Student: Which surface of the target does this binder cover?

Tutor: The target is a DUF4142 domain-containing protein, and the 68-residue minibinder lays its first helix across a helical surface where hydrophobic side chains sit among charged and polar ones. All structures and binding outcomes here are computed, not measured in a laboratory.

Student: Here is the target sequence: MTNKWIFTLGVAGILCSSTGCATLGIGTDGAPTGTGTGTETQSTKQADQAFVTSAASSGQLEVRLSEVALQKAVTVETREFSRIMVNHHSKANSELQSLARQQGLAYSTTLRAEHQAIFDRVSKLTGAAFEKAYATEMEAVHQQDVTLFQGASQGNLNVSLRGYAIKTLPVLQGHLRLATQLKNVLTK

And here is the starting binder: QNLDPAGLRLLAKINIRKQKQRGADPALIREAERYLAGAKAYFARNPDPERESAYLRWLLAEMPRKFQ

Modelled complex:
């Protein structure tokens, strides 16, 4: 159960090409199509939009769930963690929104279905059960964020979004460390 | 180590709670020493002598005496 995320994240690397990879050894000499003619602009814009959509959804979850935690926390450690999350992610979210606007990309505060389900389930809990679920889900989401931002830092995003990912990645890694430690102390 | 003082303070509070739950051990003590080193590194990059003094005094006062 504990490492489902690792296996999920590895799925893309497992799938063999359905064409059987017998893509004729014609490589350079016989495959003449302008594949990826999705011009550098269209291809880059699709990757840019995918990053903004994913980062916006996780950032919104992290703020909204932490705002609930500010109200429901029963330990000082959970309350301080949630305050850090609201502070840092509200700023990061505003910056992403501004970059998305500058790049002509859509930005939405709507949670994608996975994140909405996490919010709905955890926000119903109270007391120690709330705090344990909150820390567990915040660790999981931050691990996903670290993976996403590591890829974005090295990927083919436009320079502004790549710069945002490079700058934000260390902050997310720090948050992951906090969430891991909080989960550990609450579930022991 | 890109935690700010609020994050480092929280790590120290969690460490102290773990030591109360489980007893101090070499791994928890080394972890606390890393938080102290992290705070010193942060203030080397972001000089603020008054805040540094207050933060470090608070951190050292809250950690088990074995480090002090």
């Amino acid at each position: 159960m504990t490492n489902k995320w690792i296996f999920t994240l590895g799925v893309a690397g497992i799938l063999c090409s359905s064409t059987g990879c017998a893509t004729l050894g014609i490589g350079t000499d016989g495959a003449p199509t302008g594949t990826g003619t999705g011009t550098e602009t269209q291809s880059t814009k699709q990757a840019d939009q995918a990053f903004v959509t994913s980062a916006a959804s996780s950032g919104q979850l992290e703020v909204r769930l932490s705002e609930v935690a500010l109200q429901k926390a029963v330990t000082v450690e959970t309350r301080e963690f949630s305050r850090i999350m609201v502070n840092h992610h509200s700023k990061a979210n505003s910056e992403l929104q501004s970059l998305a606007r500058q790049q002509g990309l859509a930005y939405s505060t709507t949670l994608r279905a996975e994140h909405q389900a996490i919010f709905d389930r955890v926000s119903k809990l109270t007391g120690a059960a709330f705090e344990k679920a909150y820390a567990t889900e915040m660790e999981a989401v931050h691990q996903q964020d670290v993976t996403l931002f590591q890829g974005a830092s090295q990927g083919n995003l436009n320079v502004s979004l790549r710069g945002y990912a490079i700058k934000t990645l260390p902050v997310l890694q720090g948050h992951l460390r906090l969430a891991t430690q909080l989960k550990n102390v609450l579930t022991k | 180590q890109n935690l700010d003082p609020a994050g480092l303070r929280l790590l120290a509070k969690i460490n102290i709670r773990k030591q109360k739950q489980r007893g101090a051990d070499p791994a928890l003590i080394r972890e606390a020493e890393r938080y102290l080193a992290g705070a010193k590194a942060y203030f080397a990059r972001n000089p603020d002598p008054e805040r540094e003094s207050a933060y470090l005094r608070w951190l050292l006062a809250e950690m088990p005496r074995k480090f002090q």

With that as the reference, the best design so far, what comes of G to W at position 7 and R to H at position 17?

Tutor: This candidate is predicted to bind far worse. In the reference, binder G7 grazes target I84 and L178, while binder R17 forms a salt bridge with target E77. Tryptophan may be too bulky there, and histidine is shorter than arginine and mostly uncharged. With no reliable pose for the candidate, both explanations are inferences.

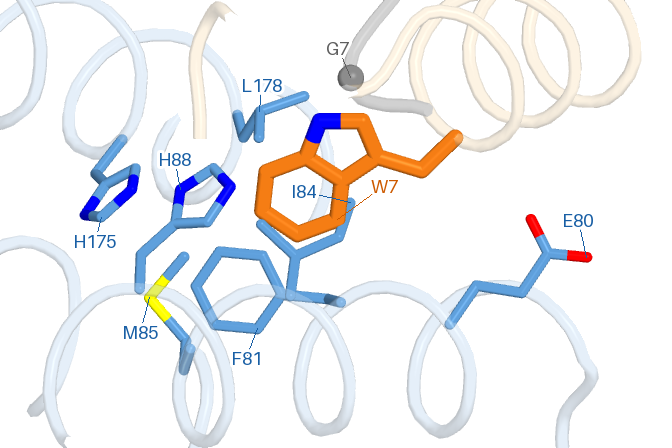
G to W at position 7, laid onto the reference pose, with the old side chain gray, the new one orange and target residues including I84, H88 and L178 blue. These views use one predicted model apiece and draw its polar contacts as dashes; the discussion ignores those that don't recur across predictions.

Student: How about D to T at position 4, A to E at 6, A to R at 41 and R to E at 51?

Tutor: Computed binding stays about level. The binder's opening loop loses the hydrogen bond from D4 to target H88, so that bond seems dispensable. Binder E6 rests against target I84 as alanine does, and positions 41 and 51 make no lasting contact. The reference stands.

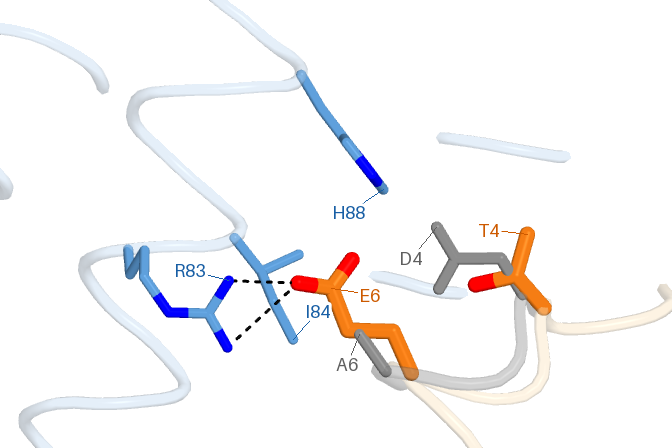
A to E at position 6 and D to T at position 4, with target R83, I84 and H88.

Student: And L to P at position 10 with E to R at 31?

Tutor: That is a far poorer predicted binder, with no dependable pose. Binder L10 nestles among target E77, E80, F81, I84 and L178, whereas binder E31 only brushes target Q181. Proline lacks the backbone hydrogen a helix needs, so it plausibly disrupts both the first helix and its packing, though it is not tested alone.

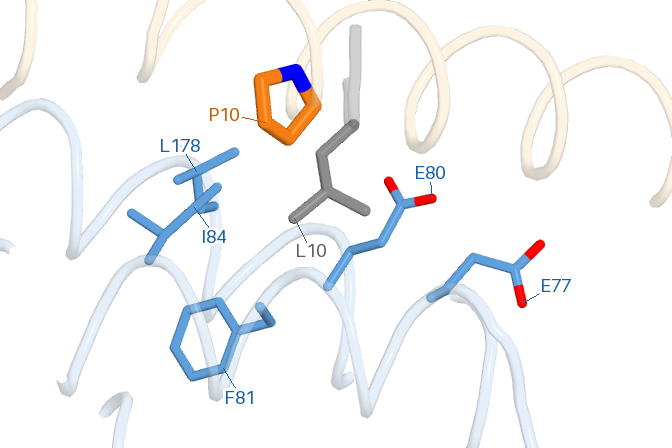
L to P at position 10, laid onto the reference pose, with target E77, E80, F81, I84 and L178.

Student: What about L to H at position 3 and R to Y at 22?

Tutor: Computed binding goes down sharply. Binder L3 lies against target G174 and L178, and the more polar histidine loses that hold. Binder Y22 still touches target K188 but lacks arginine's hydrogen bond to target N184. Either loss could matter.

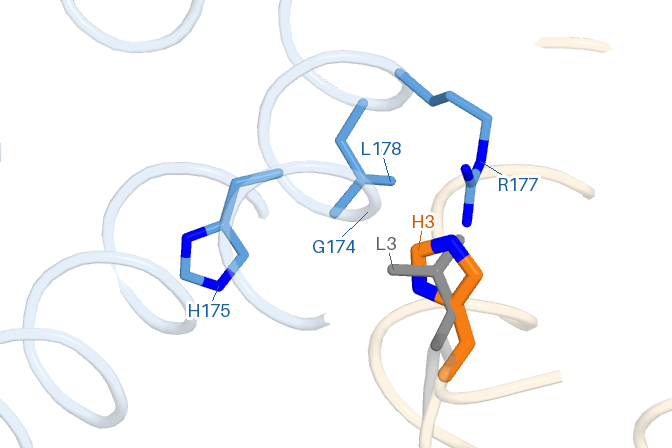
L to H at position 3, with target G174, H175, R177 and L178.

Student: What happens with A to V at position 12, K to R at 13 and Y to H at 35?

Tutor: The candidate is predicted to bind better and becomes the reference. In a shifted pose, binder R13 keeps the salt bridge to target E80 and also reaches target V76 and E77. Binder H35, on the second helix, gains a hydrogen bond to target R177, and binder R22 gains one to the backbone of target N184. Position 12 stays out of contact. Broader contact may help, but no single replacement can take the credit.

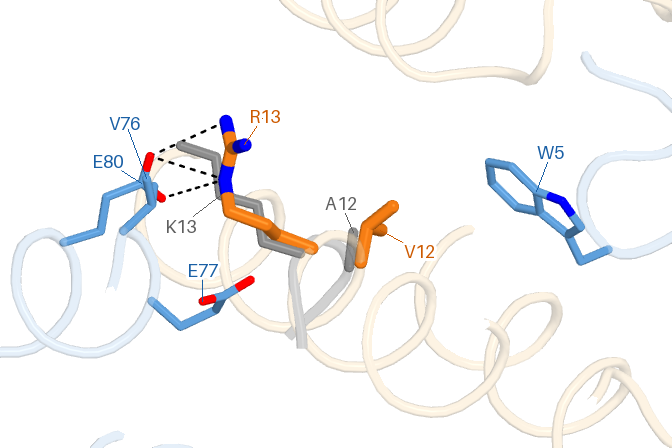
K to R at position 13 and A to V at position 12, the old binder laid onto the new pose, with target W5, V76, E77 and E80.

Student: And A to E at position 6 with K to E at 40?

Tutor: Predicted binding hardly changes, so neither is kept. Although the pose shifts, binder position 6 still leans on target I84, and position 40 has no stable contact with either charge.

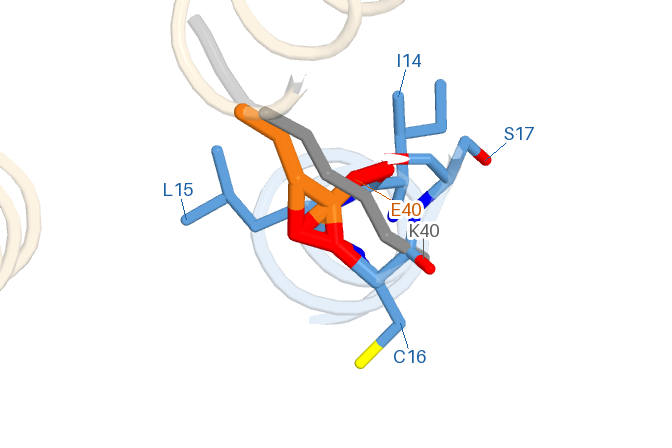
K to E at position 40, the old binder laid onto the new pose, with target I14, L15, C16 and S17.

Student: What of Q to F at position 19, H to Y at 35, A to R at 54 and P to K at 64?

Tutor: This one is predicted to bind worse. Restoring tyrosine removes the hydrogen bond to target R177, and as the pose shifts, binder R13 loses its packing with target E77 and E80, along with its salt bridge. The other replaced positions make no lasting contact before or after, though they could act indirectly.

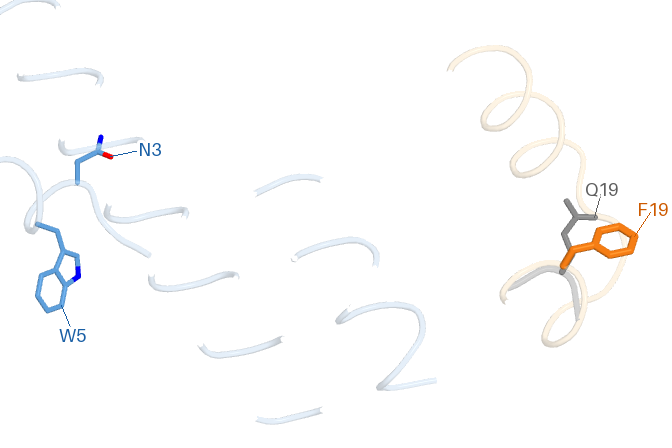
Q to F at position 19, with target N3 and W5.

Student: How do L to I at position 10, I to N at 14, P to I at 64 and F to N at 67 fare?

Tutor: Computed binding goes down steeply, and no trustworthy pose emerges. Binder I14 normally sits against target E77, Q181, L182 and V185, a helical turn from binder L10. Asparagine would put a polar group into that largely hydrophobic contact, and isoleucine at 10 branches closer to the backbone than leucine. Positions 64 and 67, on the third helix, are off the reference interface but might affect folding.

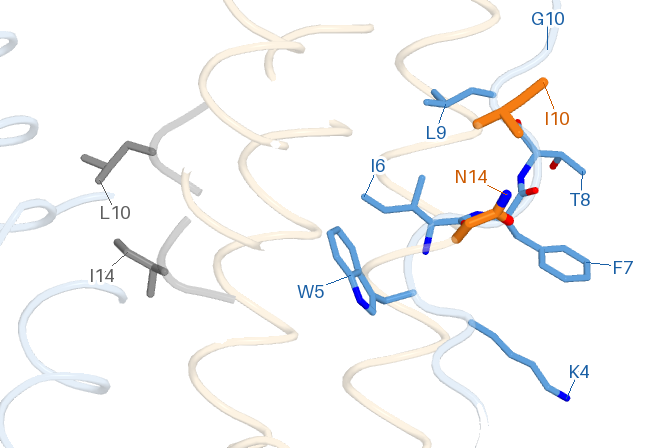
L to I at position 10 and I to N at position 14, laid onto the reference pose, with target residues K4 through G10.

Student: And E to R at position 31 with H to M at 35?

Tutor: It is a better predicted binder, and both replacements enter the reference. The pose is different, and these second-helix positions give up a light touch on target Q181 and the hydrogen bond to target R177 without finding steady new partners. The contacts do not explain the gain.

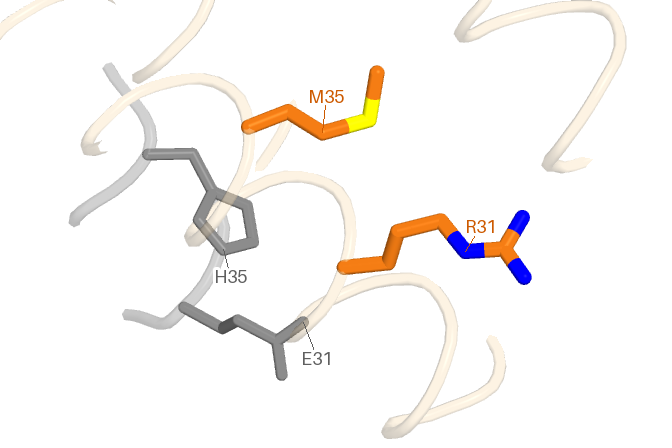
E to R at position 31 and H to M at position 35, the old binder laid onto the new pose.

Student: What about D to T at position 4, A to E at 6 and I to L at 14?

Tutor: Computed binding is much the same, and the reference stays. Binder L14 meets the same target residues as isoleucine, suggesting that a similar hydrophobic side chain suffices. The hydrogen bond to target H88 again goes without evident cost, and binder E6 keeps the contact with target I84.

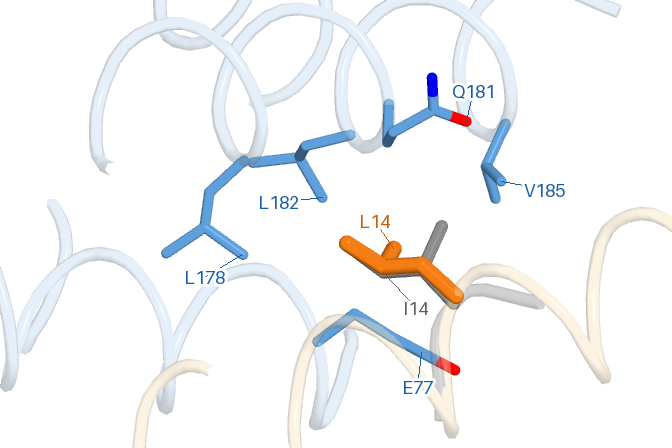
I to L at position 14, with target E77, L178, Q181, L182 and V185.

Student: And R to E at position 31 with R to A at 51?

Tutor: The candidate is predicted to bind about equally well and is not adopted. Neither position holds the target before or after. This hints that binder R31 is not essential to the earlier gain, though the accompanying replacement clouds the comparison.

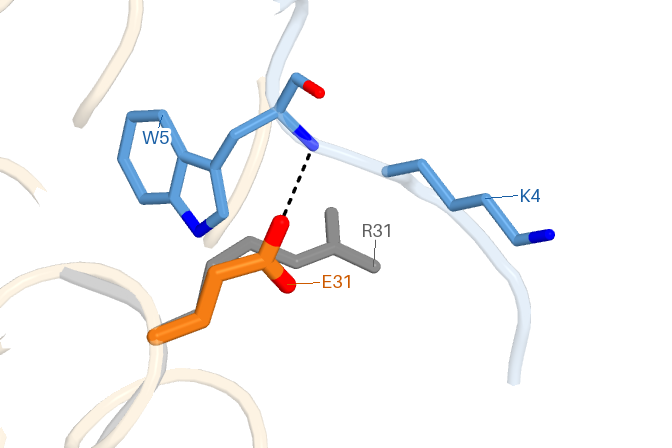
R to E at position 31, the old binder laid onto the new pose, with target K4 and W5.

Student: What follows from R to K at position 13, A to R at 41 and K to R at 66?

Tutor: Computed binding barely moves, leaving the reference in place. Binder K13 preserves the salt bridge to target E80 and the packing against target E77, while positions 41 and 66 stay off the target. Either long, positive side chain seems to serve at 13.

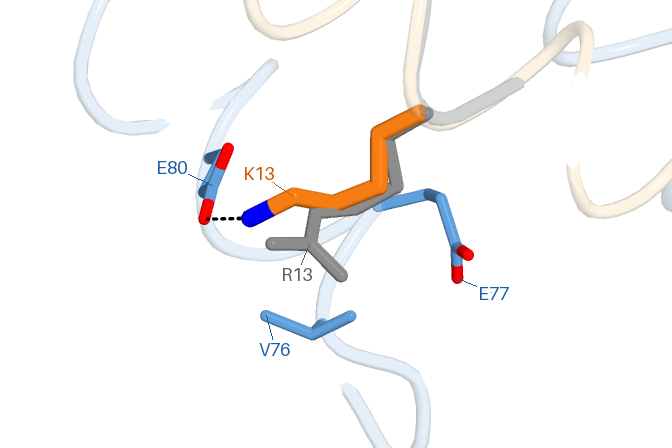
R to K at position 13, with target V76, E77 and E80.

Student: How about G to E at position 7 and A to R at 44?

Tutor: Predicted binding is about unchanged, so neither carries forward. Binder E7 settles against target I84, H88 and L178, but binder L3 loses its contact with target L178, perhaps offsetting that. Position 44 makes no steady contact. Position 7 apparently has room for a flexible side chain.

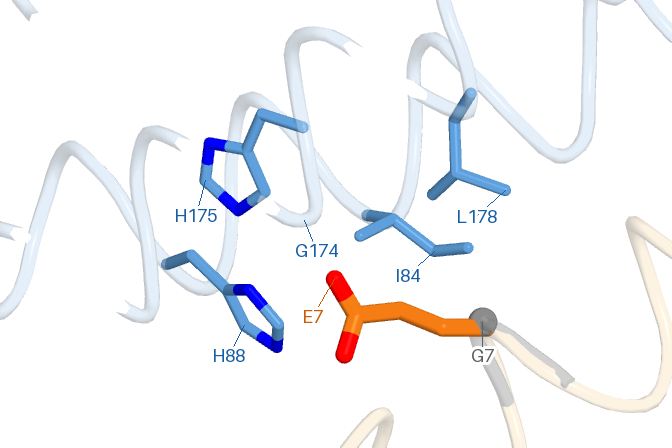
G to E at position 7, with target residues including I84, H88 and L178.

Student: And N to L at position 2, A to L at 6, L to T at 11 and R to N at 13?

Tutor: That candidate is predicted to bind much worse. Neutral N13 on the binder offers target E80 a hydrogen bond in place of a salt bridge, and the smaller binder T11 loses leucine's packing against target Q181. Position 2 loses a faint touch on target P170, while position 6 stays on target I84. As the pose shifts, binder L3 leaves target G174 and L178, and binder I14 leaves target L182. The damage looks widely spread.

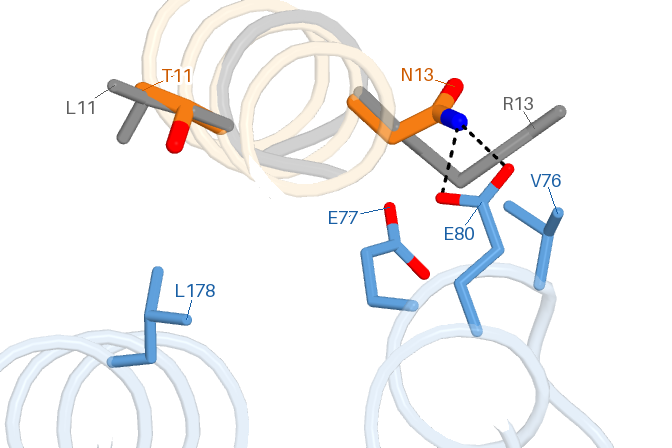
R to N at position 13 and L to T at position 11, the old binder laid onto the new pose, with target V76, E77, E80 and L178.

Student: What about L to T at position 3 and K to T at 18?

Tutor: It is a much poorer predicted binder. Binder T3 lets go of target G174 and L178, and binder T18 loses lysine's hydrogen bond to target Q181 and only skims target V185. Threonine may be too short at both sites. The shifted pose also brings binder R22 near target K188, where like charges could repel.

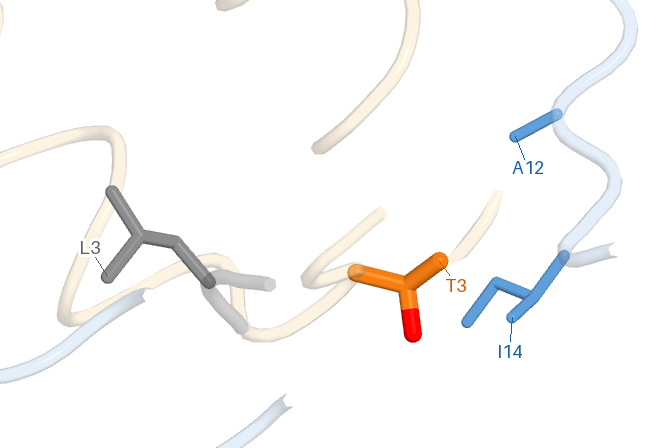
L to T at position 3, the old binder laid onto the new pose, with target A12 and I14.

Student: And N to V at position 2, L to F at 10, Q to D at 21 and R to E at 31?

Tutor: Computed binding goes up, making this the reference. Binder V2 turns a faint touch on target P170 into packing and a hydrogen bond between backbones. The larger binder F10 keeps most of leucine's neighbours, including target F81 and L178, but trades target I84 for L182. Binder D21 exchanges a hydrogen bond to the backbone of target V185 for a salt bridge with target K188. Binder E31 forms hydrogen bonds to target N3 and W5, where arginine has no steady partner.

The pose shifts too: binder Q1 meets target G174, binder M35 meets target W5, and binder R17 bonds to the backbone of target V185, while binder L11 and I14 lose target Q181 and L182, respectively. Hydrophobic fit and charge pairing may both contribute, but their shares cannot be separated.

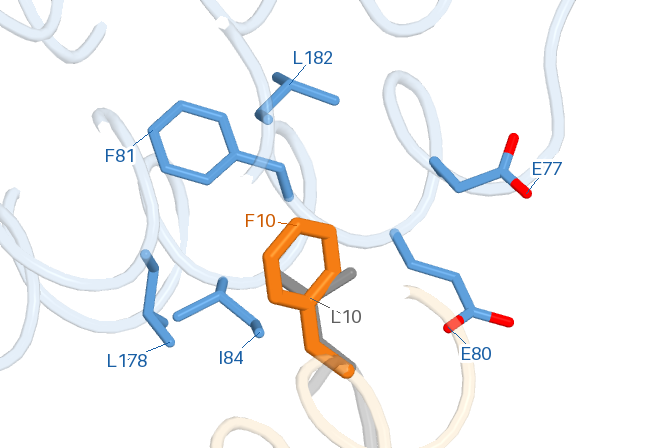
L to F at position 10, the old binder laid onto the new pose, with target E77, E80, F81, I84, L178 and L182.

Student: Which design is best overall?

Tutor: That one, which is predicted to bind far better than the start and has a confidently modelled interface. It carries V2, F10, V12, R13, D21 and M35, with position 31 back to its original glutamate. Its sequence is: QVLDPAGLRFLVRINIRKQKDRGADPALIREAERMLAGAKAYFARNPDPERESAYLRWLLAEMPRKFQ

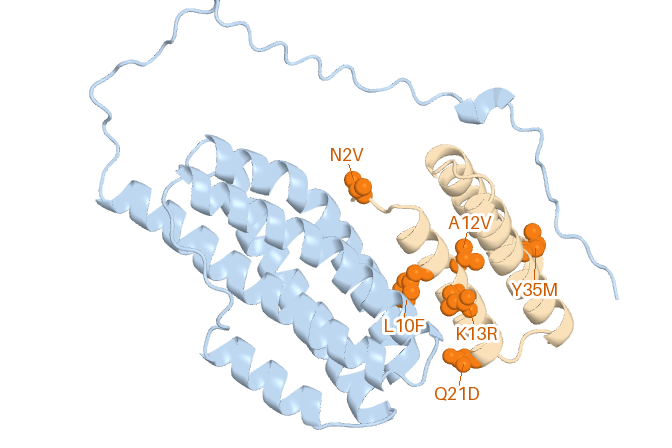
The whole final complex, with the target pale blue, the binder pale orange and side chains that differ from the start as orange spheres.

Student: So what does this target want from a binder?

Tutor: The predictions favor a hydrophobic strip along the binder's opening loop and first helix: leucine at 3 and 11, phenylalanine or leucine at 10, and isoleucine or leucine at 14. It covers the surface around target F81, G174, L178, L182 and V185.

Around that strip they favor matched polar partners: arginine or lysine at 13 for target E80, arginine at 17 for target E77, and lysine at 18 for target Q181. The best design also pairs binder D21 with target K188, binder V2 with target P170, and binder E31 and M35 with target W5. Binder positions 4 and 6 look tolerant.

The predictions argue against proline within the first helix, tryptophan at 7, polar replacements in the hydrophobic strip, and shorter, neutral side chains at 13, 17 or 18. Every candidate combines replacements, so each of these preferences remains an inference.